# Design review: a nanobody against a Borreliaceae cytosolic protein

The binder covers a mostly helical surface on a cytosolic protein from Borreliaceae, where hydrophobic side chains lie beside a short loop and a few charged residues.

Target sequence: MRQEKTSKMPFNKVVDRRLKVFWVIQKLQHNYFKNKKKYSLKNVVMMVNSILEKKGFKTVTKRTIQSDIKNFEEIGLLKTNFNPLGKNNGSFTYYIINKTLEKIANKAISKTYFIQKKKT

Starting nanobody: EVQLVESGGGLVQAGGSLGLSCSASGLTDSPPAEGWYRQAPGKQREFVARIYLVGDERYADTVKGRFTISRDNAKNTVYLQMNSLKPEDTAVYYCSSEQFLLNRYWGQGTLVTVSS

Modelled complex:
């Protein structure tokens, strides 16, 4: 049996969900900046819940996803930007991921999660 | 296993200064943020200061200008320098290590008492 000293995290439902939230936001942010495709918190919630359902998990509430996003804001990984295009046209919300932290986060997650997947 | 150990708490007179340390062990990745929180008797734990991996510090309004958070990367240690202490700063101070996908790790706390 191979020794995997770097794998110290058993499967954790919150970690798994937050990875999906982060991935969905990365995709939506990319599409917004590249293709000008606007999105909302509703889209994030729908996409995450779609992934959860396909994997056989129960869906989660909008509040749960908002809590995940709040945790990302608290650690500086992303910011919520409100009404970025102007006044009198309603509201528009999107997320700006810190590019330096994104690279560090992707590397850390890949290292930890990749090793865990190989063992399970 | 991740362990955070605070030190430097004690009794100090109002107007005085005290430095706290938080030594971390068992971390396998650099955390995006590290910080200090405090809890006074009968109150909820409250944010004091945070230092981010990419450089910016953040402080609670009640401590701005008096407290300074810093980090020694070689020692894996976070510090909180507390100046111009007031009796209302009396609390158990906890350090934290913020993770990318998990909730934070906490230390056991160190008591700071500021007397009149």
């Amino acid at each position: 049996m191979r020794q995997e000293k770097t794998s110290k995290m058993p499967f954790n439902k919150v970690v798994d969900r937050r990875l999906k939230v982060f991935w969905v936001i990365q995709k939506l942010q990319h599409n917004y900046f590249k293709n000008k495709k606007k999105y909302s918190l509703k889209n994030v919630v729908m996409m995450v819940n779609s992934i959860l359902e396909k994997k056989g998990f129960k869906t989660v509430t909008k509040r749960t996803i908002q809590s995940d996003i709040k945790n990302f804001e608290e650690i500086g990984l992303l910011k919520t930007n409100f009404n970025p295009l102007g006044k009198n046209n309603g509201s528009f919300t999107y997320y700006i991921i810190n590019k330096t932290l994104e690279k560090i986060a992707n590397k850390a997650i890949s290292k930890t999660y990749f090793i865990q997947k190989k063992k399970t | 296993e991740v362990q955070l150990v605070e030190s430097g708490g004690g009794l100090v007179q109002a107007g005085g200064s005290l430095g706290l340390s938080c030594s971390a062990s068992g971390l396998t990745d650099s955390p995006p943020a590290e910080g200090w929180y405090r809890q006074a008797p009968g109150k909820q734990r409250e944010f004091v200061a945070r230092i981010y991996l990419v450089g910016d510090e953040r402080y609670a309004d009640t401590v701005k200008g008096r407290f300074t958070i810093s980090r020694d990367n070689a020692k894996n240690t976070v510090y909180l320098q507390m100046n111009s202490l007031k009796p209302e700063d009396t609390a158990v101070y906890y350090c934290s290590s913020e993770q990318f996908l998990l909730n934070r790790y906490w230390g056991q706390g160190t008591l700071v008492t500021v007397s009149s």

All structures and binding changes here are computed, and none has been checked by measurement. Numbering runs sequentially along each chain, without an antibody scheme. Every swap is in the binder, and each mutant is compared with the parent sequence, the best design up to that point.

## 1. P31I and E98V

P31 in CDR1 has no steady target contact, while E98 in CDR3 rests against target I75. The predicted effect is favorable for binding, and both swaps are kept.

The binder shifts, with I31 meeting target I75, L101, I104 and A105, and V98 meeting target E74 and I75. Covering this hydrophobic patch may help, as may removing a negative charge near target E74.

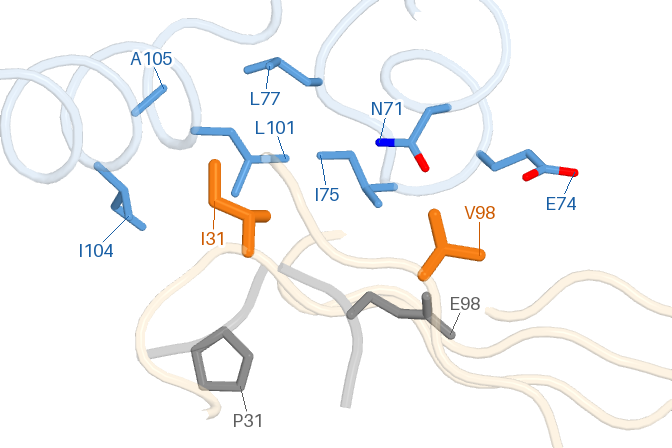
P31I and E98V near target E74, I75 and I104, with old side chains gray, new ones orange and target residues blue. Dashes in these pictures mark polar contacts in a single prediction; the description keeps to bonds found in a majority of the models.

## 2. A33G and L101F

A33 in CDR1 touches target I75, and binder L101 in CDR3 lies against target V15, R18 and L19. These swaps are predicted to leave a far poorer binder than the parent sequence.

The mutant cannot be placed reliably, so contacts offer no explanation. Glycine may loosen CDR1, or phenylalanine may be too bulky.

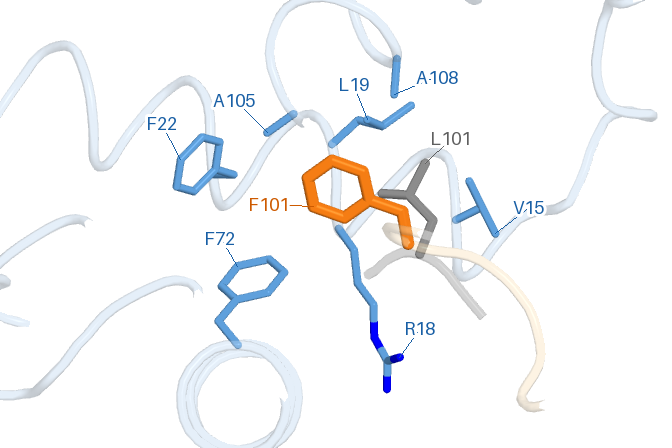
L101F near target V15, R18 and L19.

## 3. V54H, Q99D, L102Q and R104Y

V54 in CDR2 touches target L101. In CDR3, the Q99 and L102 backbones hydrogen-bond to target N71 and R18 respectively, and R104 forms a salt bridge with target E74. There is reason to expect weaker binding, so the parent sequence stays.

H54 still touches target L101 and Q102 bonds to target R18, but D99 only grazes target I75 and Y104 has no steady partner. The binder shifts, and I31 loses much of its packing, which may add to the cost of the missing salt bridge.

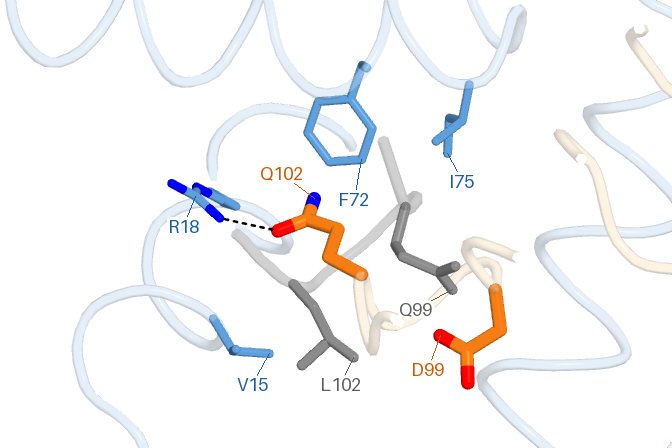
L102Q and Q99D near target R18 and I75.

## 4. V98D and L101D

V98 sits against target E74 and I75, and binder L101 against target V15, R18 and L19. The computed effect is strongly unfavorable.

No dependable complex emerges. Aspartate is probably costly to bury at these sites, and D98 may also repel target E74.

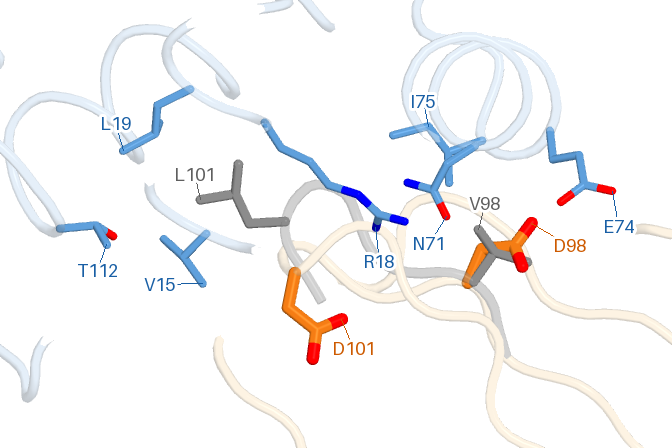
L101D and V98D overlaid on the parent complex, near target L19, E74 and I75.

## 5. R50Y and L102N

R50 in CDR2 forms a salt bridge with target E74, and the L102 backbone bonds to target R18. The mutant is predicted to bind far more poorly than the parent sequence.

Its position on the target is uncertain. Tyrosine cannot replace arginine's charge, a plausible cause, although N102 may contribute.

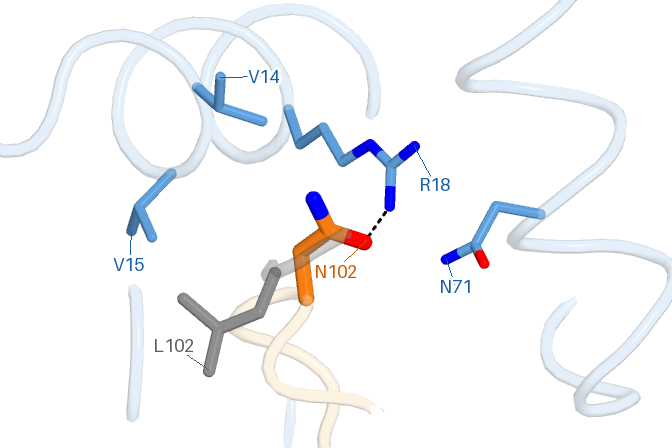
L102N near target V14, V15 and R18.

## 6. L101V and L102I

Binder L101 covers target V15, R18 and L19, while L102 holds target R18 through its backbone. Binding is expected to be much weaker.

The new contacts are unresolved. Valine may be too short at 101, or adjacent side chains that branch close to the backbone may distort CDR3.

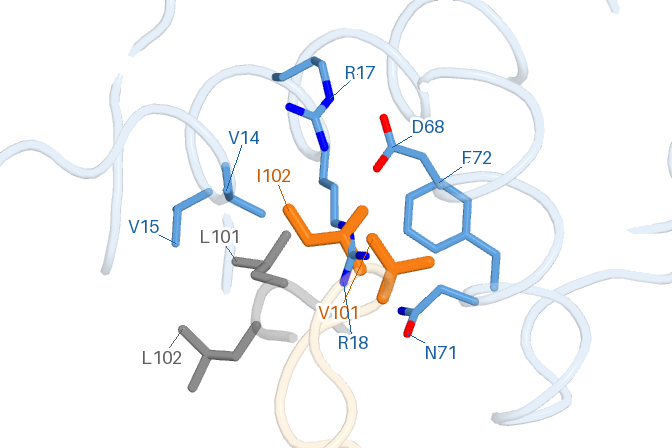
L101V and L102I overlaid on the parent complex, near target V15 and R18.

## 7. I31V, Y52D, V98L and L102T

I31 fills the patch around target I104, and Y52 in CDR2 touches target I75 and G76. V98 meets target E74 and I75, and the L102 backbone bonds to target R18. The modelled effect is strongly unfavorable.

Without a trustworthy placement, the cause stays open. Reduced packing at 31 and a new negative charge near target E74 are both candidates.

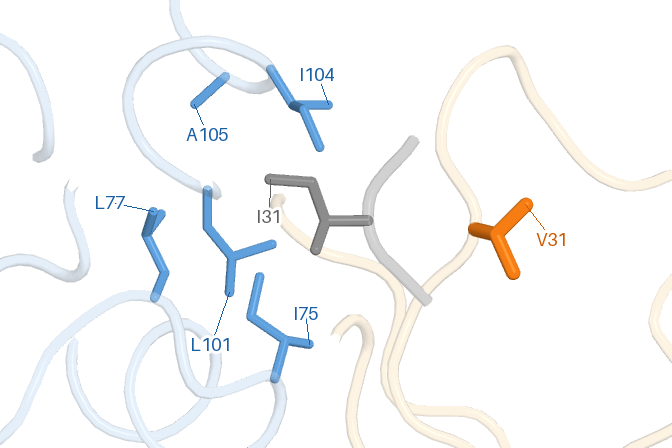
I31V overlaid on the parent complex, near target I75, L101 and I104.

## 8. Q99H and N103P

In CDR3, the Q99 backbone bonds to target N71, while N103 only brushes target V14 and R18. The pair is predicted to make a far better binder and joins the parent sequence.

The H99 backbone bonds to target R18 and N71, and the F100 backbone switches from target N71 to R18. P103 has no steady contact, so the gain may come from a loop shape that presents its backbone better.

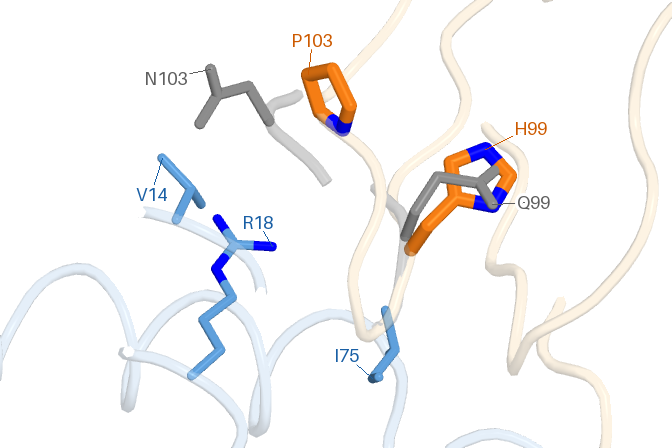
Q99H and N103P near target V14, R18 and I75.

## 9. P32Y, Y52N, L53I and L102I

P32 in CDR1 has no stable contact. Y52 touches target I75 and G76, L53 touches target L101, and the L102 backbone bonds to target R18. There is reason to expect stronger binding, and all four swaps carry forward.

N52 now bonds to the backbone of target I75, and R50 to that of target E74. Y32 grazes target I75, while I53 and I102 preserve the earlier contacts. Better hydrogen bonding from CDR2 is a likely reason, though no swap is isolated.

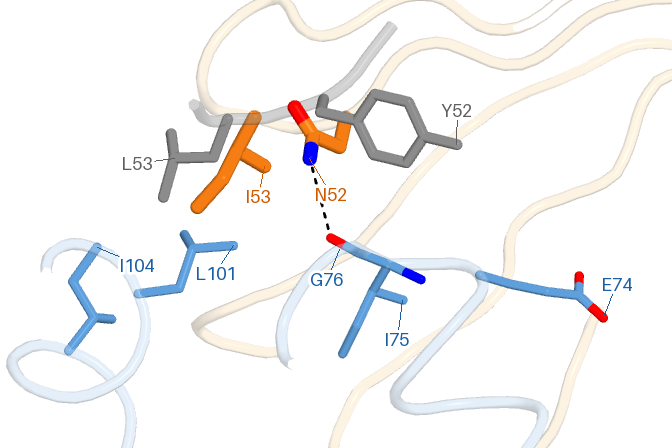
Y52N and L53I near target E74, I75 and L101.

## 10. Y32S and F100I

Y32 skims target I75. F100 in CDR3 nestles among target F22, F72, L77 and A105, its backbone bonded to target R18. The predicted effect is strongly unfavorable.

S32 remains marginal, I100 touches target L19, F72 and I75, and R50 loses its salt bridge. Isoleucine probably fills this pocket less well than an aromatic ring.

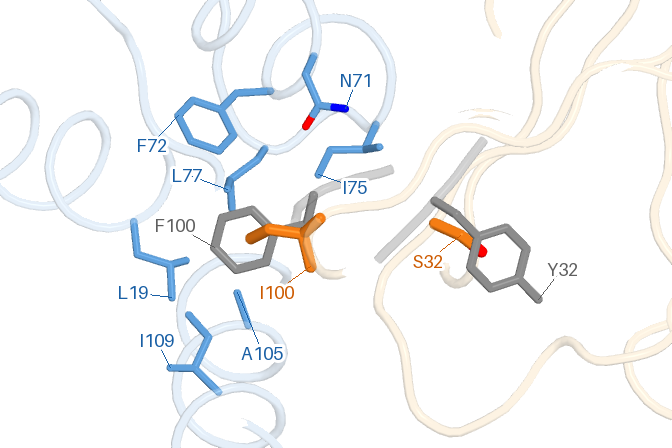
F100I and Y32S near target L19, F72 and I75.

## 11. I31P and R50Q

I31 contacts target I75, L101, I104 and A105, while R50 holds target E74 by a salt bridge and a hydrogen bond. A far poorer binder than the parent sequence is predicted.

P31 makes no lasting contact, and Q50 scarcely reaches target E74. Lost packing and lost charge pairing may both count.

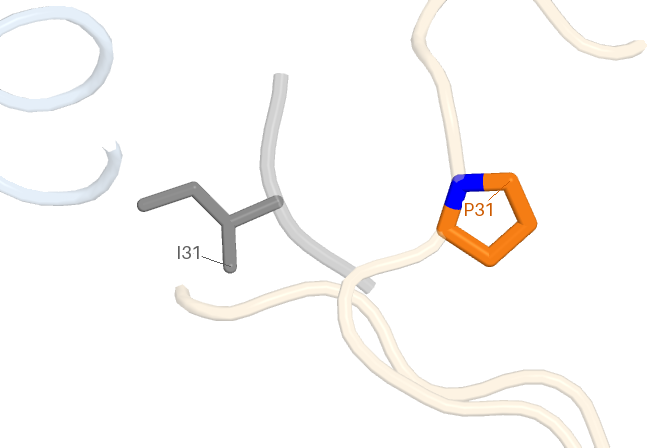
I31P, with the parent binder overlaid on the mutant and no target residue near enough to draw.

## 12. I31L and V98L

I31 spans target I75, L101, I104 and A105, and V98 touches target N71, E74 and I75. Much weaker binding is expected.

L31 retains only target I104 and A105. L98 keeps the same partners, but N52 loses its bond to target I75, and H99 and F100 lose theirs to target R18. Shape seems to matter here as well as hydrophobicity.

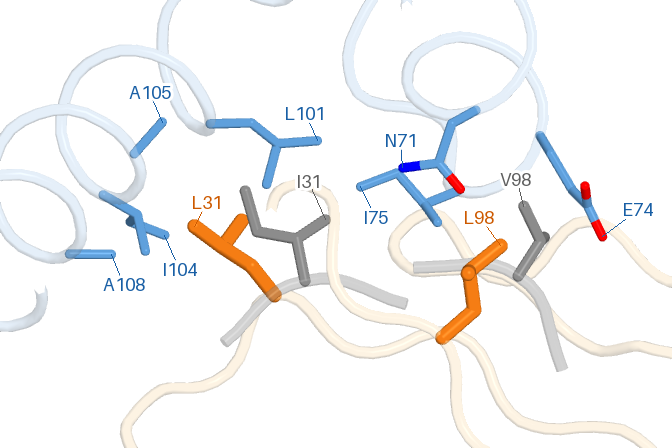
I31L and V98L near target E74, I75 and I104.

## 13. A33V and I102V

A33 rests on target I75, and the I102 backbone bonds to target R18. The computed effect is strongly unfavorable.

Both valines keep those contacts, yet R50 loses its bonds to target E74, and N52 its bond to target I75. Extra bulk at 33 may displace CDR2, though V102 cannot be excluded.

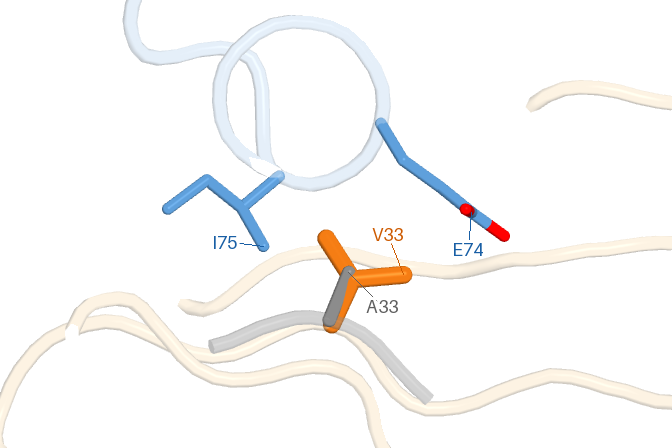
A33V near target E74 and I75.

## 14. N52L and F100A

N52 bonds to the backbone of target I75, and F100 occupies the pocket by target F22 and F72. These swaps are predicted to leave a far poorer binder.

No convincing arrangement is found. Leucine's side chain cannot hydrogen-bond, and alanine presumably leaves the pocket empty.

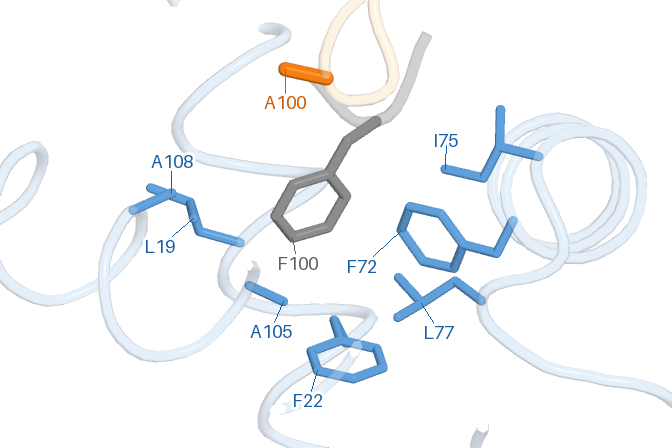
F100A overlaid on the parent complex, near target F22, F72 and L77.

## 15. S30N and V98N

S30 in CDR1 lightly touches target I104 and A108, while V98 lies against target N71, E74 and I75. There is reason to expect weaker binding.

N30 stays peripheral, and N98 hydrogen-bonds to target N71 and E74. This apparently fails to offset losses elsewhere: I31 leaves target I75, and R50 and F100 lose hydrogen bonds to target E74 and R18 respectively.

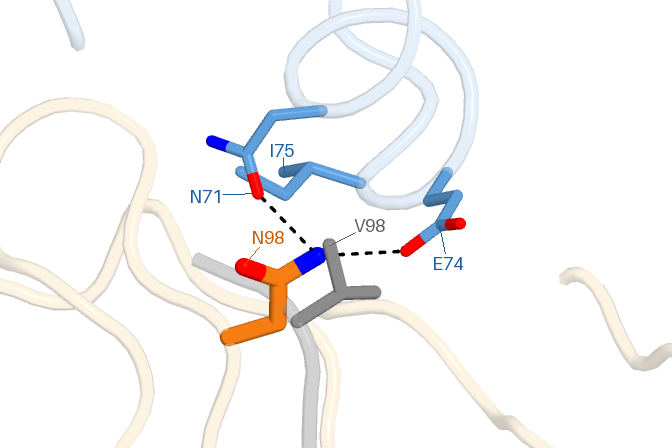
V98N near target N71, E74 and I75.

## 16. I53F, V98G, L101I and I102W

I53 touches target L101, and V98 meets target N71, E74 and I75. Binder L101 covers target V15 and L19, and the I102 backbone bonds to target R18. The modelled effect is strongly unfavorable.

F53, I101 and W102 add packing against target I104, R18 and V15 respectively, but G98 makes little contact. The R50 salt bridge, the N52 hydrogen bond and F100's bond to target R18 disappear, which probably outweighs the gains.

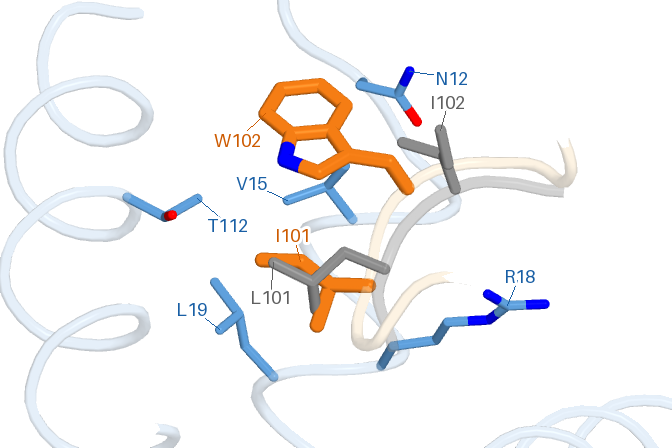
L101I and I102W near target V15, R18 and L19.

## 17. R50Y, F100D, L101R and R104I

R50 and R104 form salt bridges with target E74, F100 fills the pocket by target F22, and binder L101 covers target V15 and L19. The mutant is predicted to bind far more poorly than the parent sequence.

It has no reliable placement, plausibly because it puts charges on hydrophobic sites while removing those that pair with target E74.

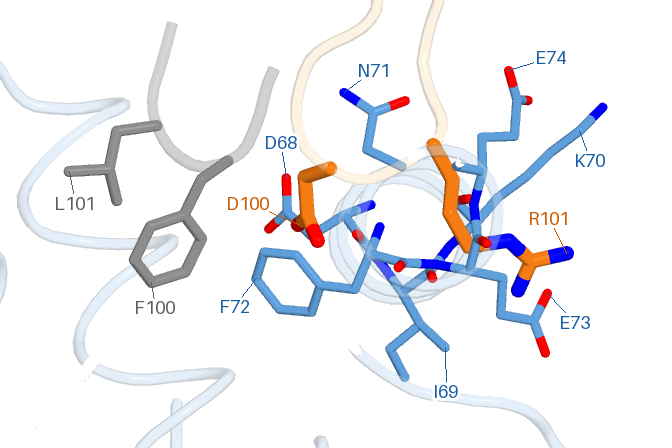
F100D and L101R overlaid on the parent complex, near target N71, F72 and E74.

## The best design

Mutant 9 is the best overall, with a confidently modelled interface and far better predicted binding than the start. It carries P31I, P32Y, Y52N, L53I, E98V, Q99H, L102I and N103P.

Final sequence: EVQLVESGGGLVQAGGSLGLSCSASGLTDSIYAEGWYRQAPGKQREFVARINIVGDERYADTVKGRFTISRDNAKNTVYLQMNSLKPEDTAVYYCSSVHFLIPRYWGQGTLVTVSS

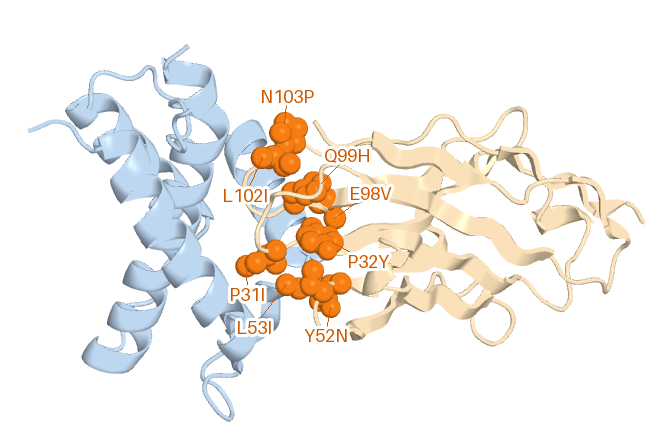
The final complex, with the target pale blue, the binder pale orange and side chains that differ from the start as orange spheres.

## What this target wants

The predictions favor a closely fitted hydrophobic center. That means isoleucine at binder 31 for the patch around target I104, phenylalanine at 100 for the pocket by target F22 and F72, and leucine at 101 for target V15 and L19. Compact A33 and V98 suit target I75, while aliphatic I53 and V54 cover target L101.

Around this center, they favor arginines at binder 50 and 104 for target E74, asparagine at 52 for the backbone of target I75, and a CDR3 with H99 and P103 that offers its backbone to target R18.

Because every mutant combines swaps, these individual preferences are inferences. The predictions argue against charges at the hydrophobic sites, removing the ring at 100, resizing the snugly fitted side chains, and adding contacts at the expense of the bonds to target E74 and R18.